Client: A methionine on one of the target's helices sits against the CDR2 of my nanobody. The target is an anti-sigma factor antagonist from Cyanophyceae.

The target sequence is: MSVVVSTFQPMVIQPPETLDVSTAPVFQADLMAAIAASSADIWVDMAEVTSLDSAGLMALVTGLTRAQSLNREFYLCNVSSSARIVFELTQLDRIFAFKEESLPAKPLAA

The starting nanobody is: QVQLQESGGGLVQAGGSLRLSCAASGNLSSLPVMGWYRQAPGKEREFVAAIISDRYTYYADSVKGRFTISRDNAKNTVYLQMNSLKPEDTAVYYCASLGRDYWGQGTQVTVSS

Co-folded model of the target and the binder:
């Protein structure tokens, strides 16, 4: 009898405080590389994110779309109430899965 | 279930313009991210443009300044206005709902030199 425990550890990635046109290209590249480098589900820890624009939102959508094509779960966690409003106003709350808990299911990539 | 149908493709001379349409069978306002992808013969499908809600747009660098995405939720239609067309824009163009994995059948755009 064996338990496949190591495959249950999610990959956690943290965007910068401002996820906008100036930072989104680098974040998107890092996210896509991390998705390619692992078979783990993806958790995006939004705890530090206080500012989002359309480039930031598209980086997240791009990661979600890639994860779905690979049959992997993609979660946003620690989303502030102000950031949550942005997702609601753009209706992106309809496509993302949010983890509303104060802690991801697994303590962080650190 | 939403079905997407592209139209407006065709043959056009270099420097010309085309407007693609993508008609949704359901309520387009329930699809927050709509986009266009293209696939040239022998190449992988590549991102062209996306619109989030009815205001935020994002473009591939190769089409920025030449293409414009828009949506009209009252008509359940997404558009791609393509100006200053180049032979390199020749491809099958697909409409998609990003994050929902809905895709159209594609419409051929051919740009002659």

Consultant: That is the target's M58, counting sequentially along each chain rather than by an antibody scheme. The site also takes in helical residues such as S54, V61, Q68, T90 and I95, along with Q91 in a loop. All the structures and binding effects here are computed, and none is measured. Every substitution is in the binder, and each variant is compared with the template, the best design so far.

Client: What does L98→Y do in CDR3?

Consultant: It is expected to hurt badly. L98 rests against the target's V61, and with tyrosine there is no reliable docking. A rigid ring with a hydroxyl is probably too bulky so close to the helix.

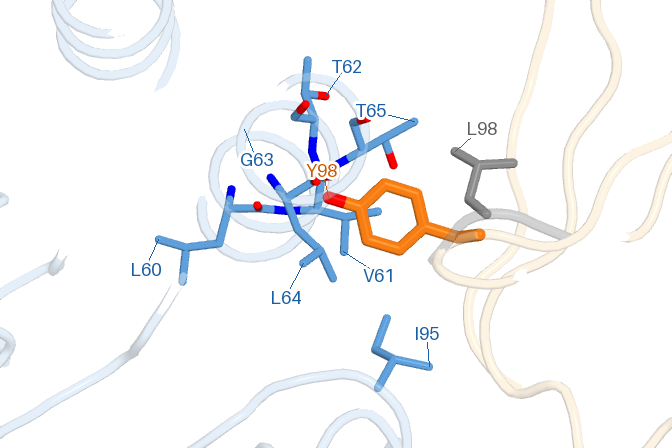
L98→Y overlaid on the template's pose near target V61, T62 and T65, with the old side chain gray, the new one orange and target residues blue. Only one of the repeated predictions is pictured each time, with dashes for its possible hydrogen bonds; only those that persist from model to model count as bonds in the text.

Client: How about L98→M together with D101→N, also in CDR3?

Consultant: The pair is expected to help, and becomes the template. Methionine keeps leucine's contact with target V61 and also reaches M58, plausibly because its unbranched chain can bend along the surface. D101 has no consistent partner, whereas the neutral N101 lies against target Q68. Both add a contact, so I cannot credit either alone.

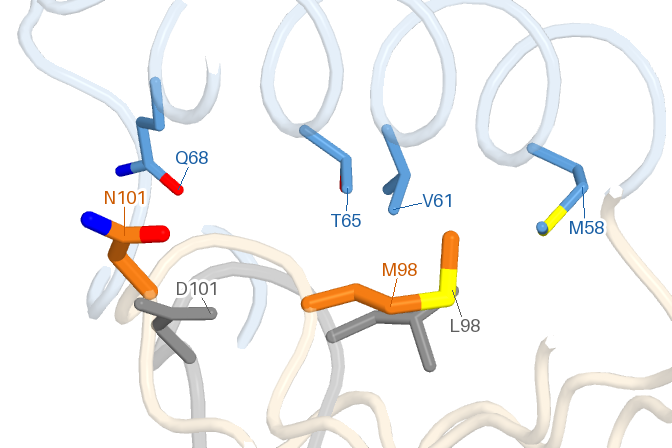
L98→M and D101→N beside target M58, V61, T65 and Q68.

Client: And Y58→L in CDR2?

Consultant: That is expected to hurt a great deal. In the template, the binder's Y58 lies over target S54, A55 and M58, and hydrogen-bonds to S54 and to the backbone of both S54 and A55. The leucine variant finds no convincing placement, perhaps because it lacks both the broad ring and the hydroxyl.

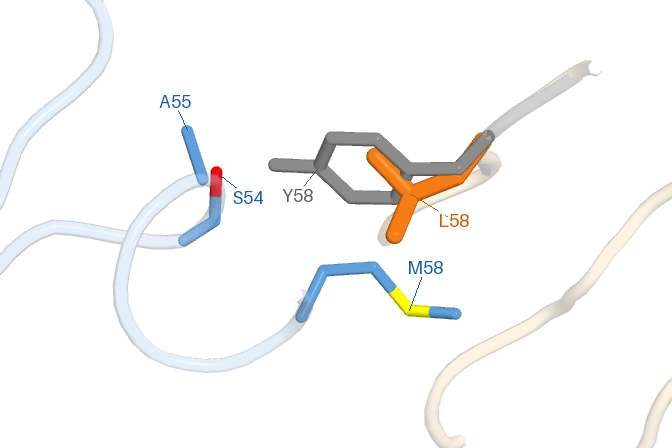
Y58→L overlaid on the template's pose near target S54, A55 and M58.

Client: What happens with I52→D in the same loop?

Consultant: It is expected to hurt severely. I52 nestles against target M58 and L92, and with aspartate the complex becomes uncertain. A carboxylate would have to shed water to sit against those hydrophobic side chains, a likely reason for the loss.

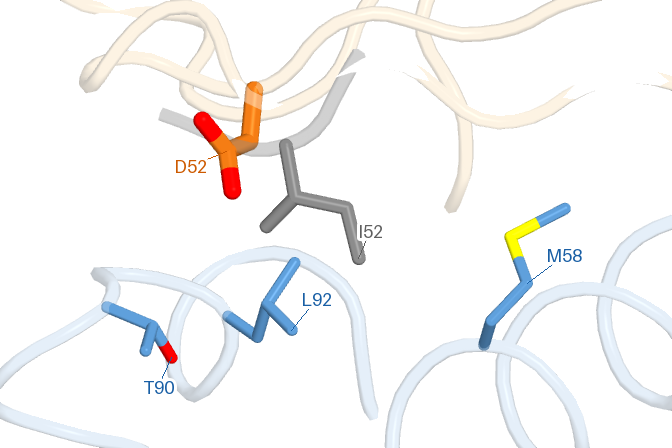
I52→D with target M58, T90 and L92.

Client: What about Y56→N, further along CDR2?

Consultant: Here too, the substitution is expected to hurt heavily. Y56 leans on target S54, while the asparagine variant has no dependable binding position. Although serine is polar, the useful feature seems to be a broad ring covering it, which a small amide cannot supply.

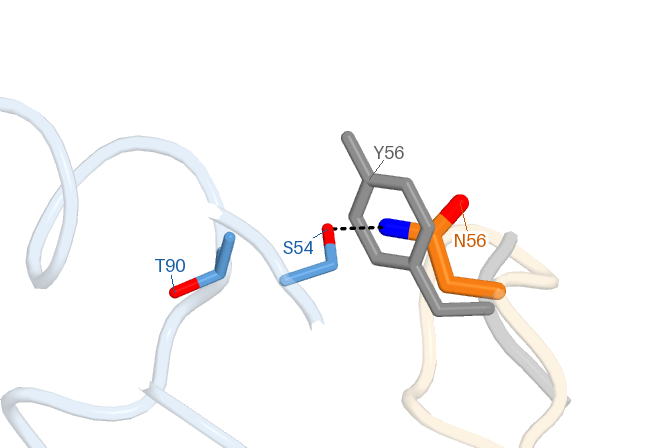
Y56→N near target S54 and T90.

Client: How does G99→A fare in CDR3?

Consultant: It is expected to hurt, though less drastically. The backbone of G99 hydrogen-bonds to target Q68. Alanine keeps that bond, adds a backbone bond to T65 and touches L64 and I95, so the contacts do not explain the decline. The loop may prefer a shape that glycine adopts more easily. G99 stays.

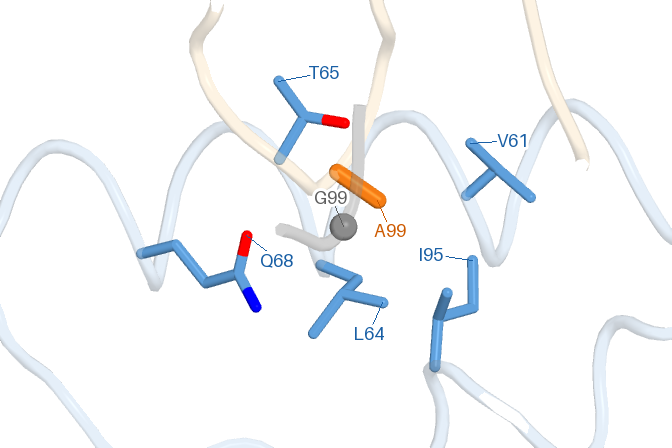
G99→A among target V61, L64, T65, Q68 and I95.

Client: Suppose P32→K in CDR1 is combined with S53→R in CDR2.

Consultant: Together they are expected to hurt greatly. P32 sits against target Q91 and I95, and S53 hydrogen-bonds to the backbone of target T90. With both replaced, no trustworthy complex emerges. Two long, positively charged chains may be hard to fit there, but this variant cannot apportion the blame.

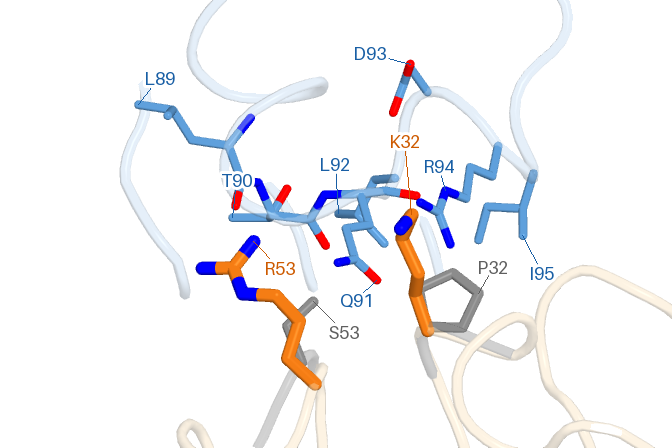
P32→K and S53→R overlaid on the template's pose near target T90, Q91, R94 and I95.

Client: And P32→N alone?

Consultant: By itself it is expected to hurt sharply. Proline's ring gives way to a polar amide beside target Q91 and I95, and the docking becomes unreliable. Proline probably provides both a compact nonpolar surface and a fixed bend in CDR1. Losing it could also account for the lysine variant, which leaves the effect of arginine at 53 unknown.

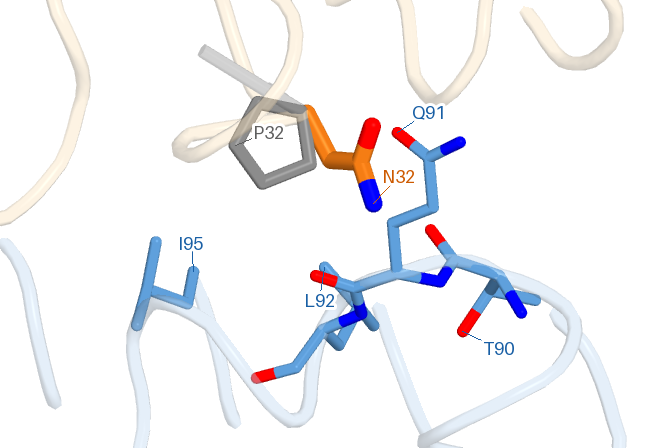
P32→N overlaid on the template's pose near target T90, Q91, L92 and I95.

Client: What does S53→L do?

Consultant: This substitution is expected to help, and the template takes it on. Serine's hydrogen bond to the backbone of target T90 is traded for leucine lying across T90 and Q91. Elsewhere, the binder's F47 loses touch with target M58, and I52 with target L92. I infer that covering the carbon-rich parts of threonine and glutamine is worth more than the bond and contacts given up.

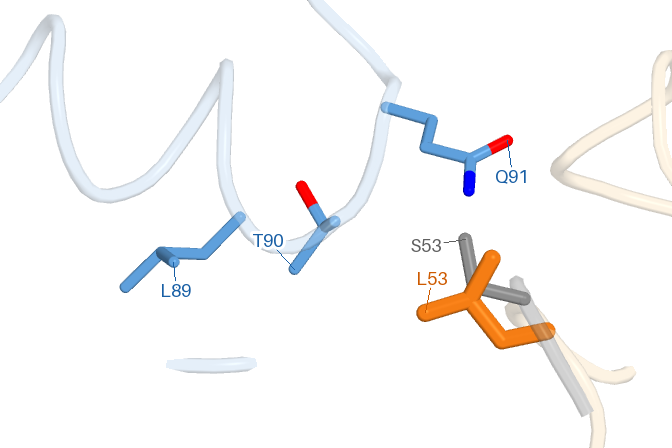
S53→L beside target L89, T90 and Q91.

Client: How about S29→P in CDR1?

Consultant: It is expected to help as well, so it joins the template. By this stage S29 only grazes target Q91 and R94, and proline has no lasting contact of its own. The gains lie elsewhere: the binder's S30 hydrogen-bonds to target Q91, V33 reaches target M58, and I52 meets target T90. Proline restricts the backbone, so it may hold CDR1 in a shape that seats the other residues better.

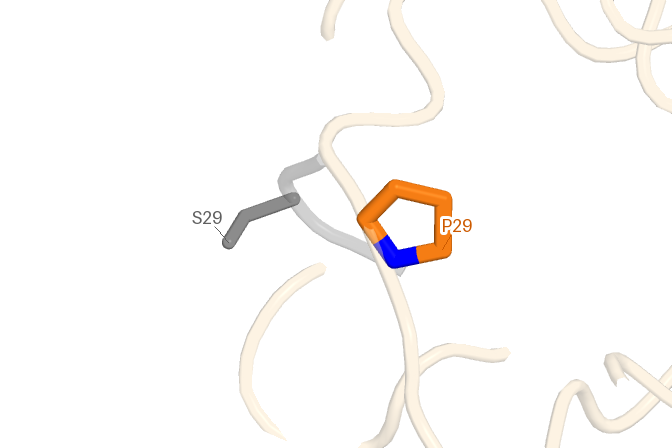
S29→P with the earlier binder overlaid on the new pose, and no target residue near enough to draw.

Client: What does Y58→L do on this updated template?

Consultant: Once again it is expected to hurt badly. The tyrosine still covers target S54, A55 and M58 with the same hydrogen bonds, and leucine again leaves the nanobody without a credible position. The substitutions at 29 and 53 do not appear to compensate.

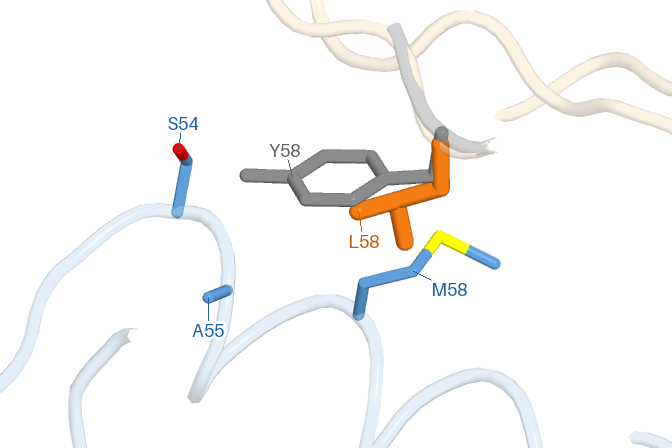
Y58→L overlaid on the updated template's pose beside target S54, A55 and M58.

Client: And V33→Y in CDR1?

Consultant: That one is expected to hurt severely. V33 fits against target M58 and V61, and the tyrosine variant does not settle into a clear complex. The space probably suits a small hydrophobic side chain, with a ring forcing the surfaces apart.

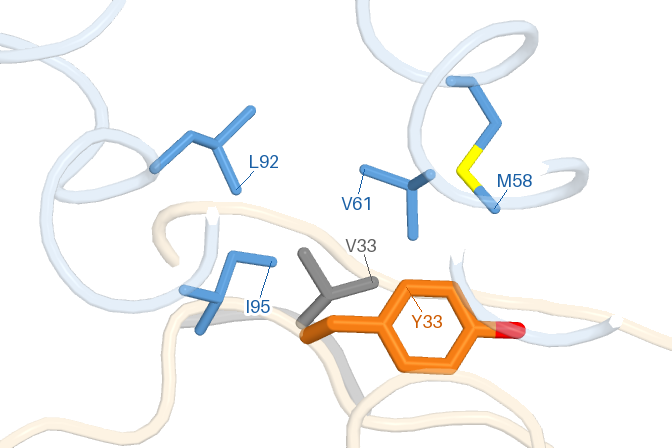
V33→Y overlaid on the template's pose near target M58, V61, L92 and I95.

Client: What about R55→G in CDR2?

Consultant: It is expected to make little difference, so R55 remains. Neither residue holds a contact with the target, but others shift. The binder's V33 and I52 reach target L92, and its D54 hydrogen-bonds to target S54. Meanwhile L53 leaves target T90, and the binder's Y58 loses its hydrogen bonds to target S54. Those gains and losses seem to cancel.

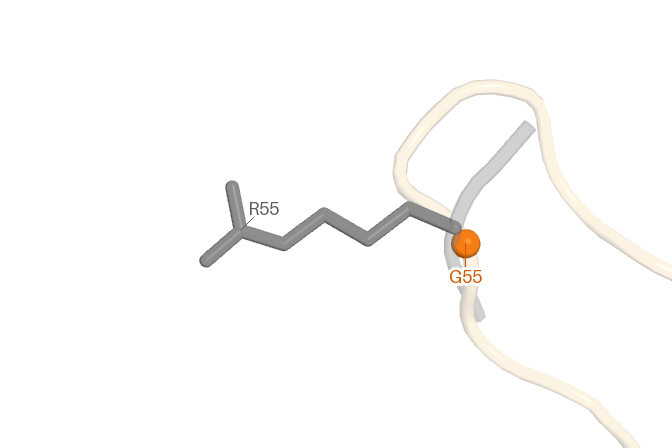
R55→G, with no target residue close enough to be shown.

Client: How does M98→F compare in CDR3?

Consultant: It is expected to hurt a great deal. Phenylalanine touches target M58 and V61 just as methionine does. The backbone of the binder's G99 gains a bond to target T65, while N101 parts from target Q68. Those small shifts hardly explain so large a drop. Given the tyrosine result, I suspect an aromatic ring fits awkwardly here, with or without a hydroxyl.

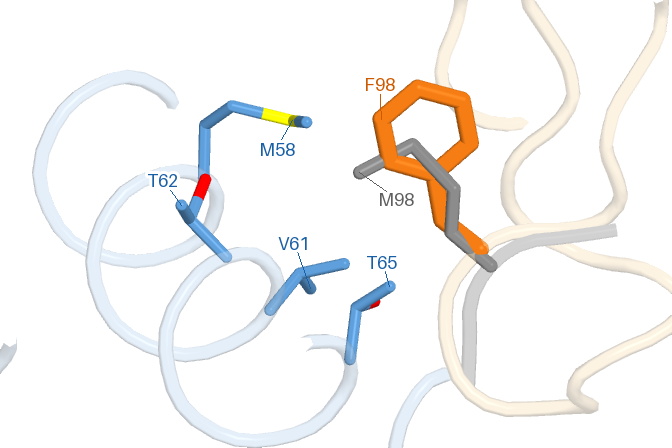
M98→F against target M58, V61, T62 and T65.

Client: And M98→G?

Consultant: Glycine is also expected to hurt heavily. It removes the side chain that spans target M58 and V61, and no reliable docking remains. Across the variants, position 98 appears to need a medium-sized, nonaromatic hydrophobic residue that fills the space without crowding it.

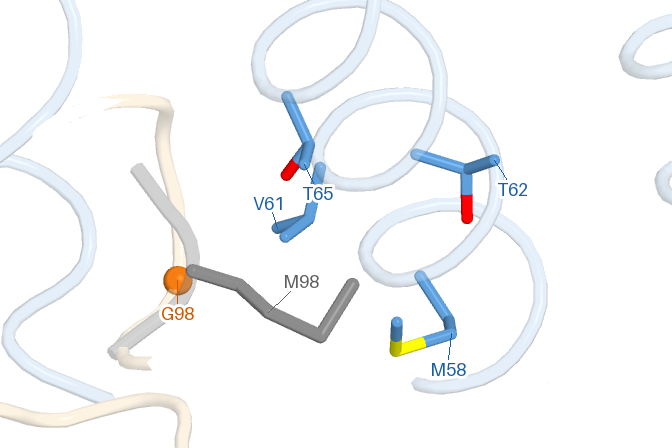
M98→G overlaid on the template's pose near target M58, V61, T62 and T65.

Client: What does I52→D do with the present template?

Consultant: As before, it is expected to hurt greatly. I52 now sits between target M58 and T90, and aspartate again leaves the complex uncertain. M58 is its partner in both templates, which supports the idea that a charge is unwelcome beside that methionine.

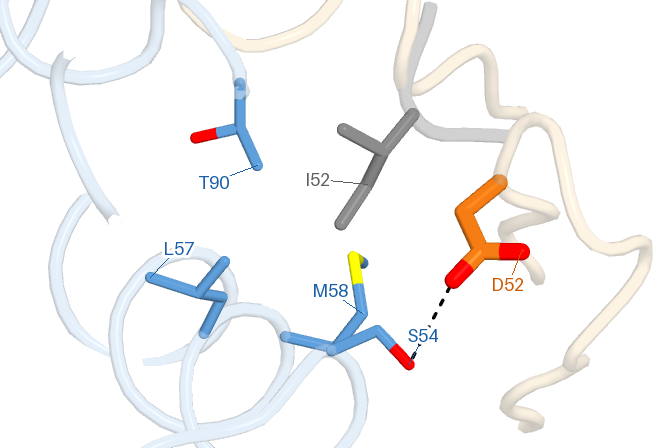
I52→D near target S54, L57, M58 and T90.

Client: What about L53→M with Y56→F, both in CDR2?

Consultant: The pair is expected to leave binding about the same, so the template stands. Methionine covers target T90 and Q91 as leucine does, and phenylalanine rests on target S54 as tyrosine does, though the binder's V33 slips off target M58. This suggests that the ring at 56 matters more than its hydroxyl, although the two substitutions could be offsetting each other.

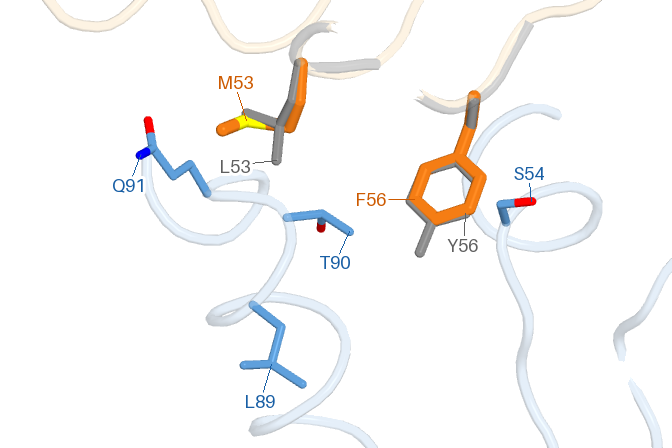
L53→M and Y56→F beside target S54, L89, T90 and Q91.

Client: Which design comes out best overall?

Consultant: The template carrying S29→P, S53→L, L98→M and D101→N. It is predicted to bind far better than the starting nanobody, with a confidently modelled interface.

Its sequence is: QVQLQESGGGLVQAGGSLRLSCAASGNLPSLPVMGWYRQAPGKEREFVAAIILDRYTYYADSVKGRFTISRDNAKNTVYLQMNSLKPEDTAVYYCASMGRNYWGQGTQVTVSS

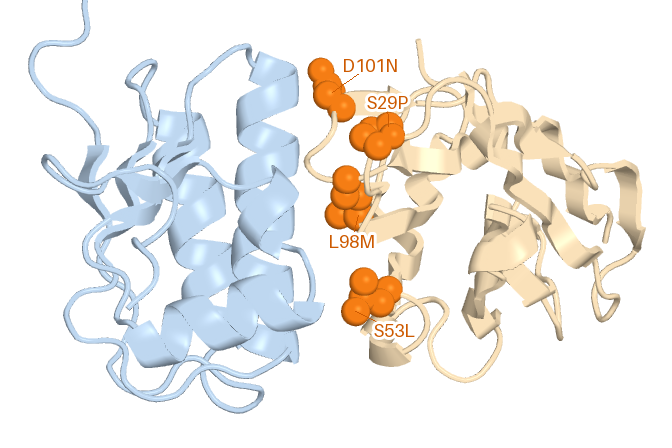
The whole final complex, with the target pale blue, the binder pale orange and the side chains that differ from the start as orange spheres.

Client: So what does this target want from a binder?

Consultant: The predictions favor a close-fitting hydrophobic cover for target M58 and V61. The binder supplies it with small residues at 33 and 50, isoleucine at 52 and a flexible, medium-sized chain such as methionine at 98. At the target's S54 and A55, they favor tyrosine at binder position 58, offering both a ring and hydrogen bonds, and an aromatic residue at 56.

Around target T90, Q91 and I95, the preference is for leucine or perhaps methionine at 53 and proline at 32, with proline at 29 apparently shaping the loop from outside the interface. In CDR3, G99 and N101 meet target Q68, while R100 bonds to the backbone of target R94 and rests on I95, though R100 is never varied.

The predictions argue against a charge at 52, aromatic rings at 33 or 98, an empty space at 98, and the loss of the rings at 56 and 58 or the proline at 32. They also favor keeping glycine at 99, where extra contacts do not make a better design.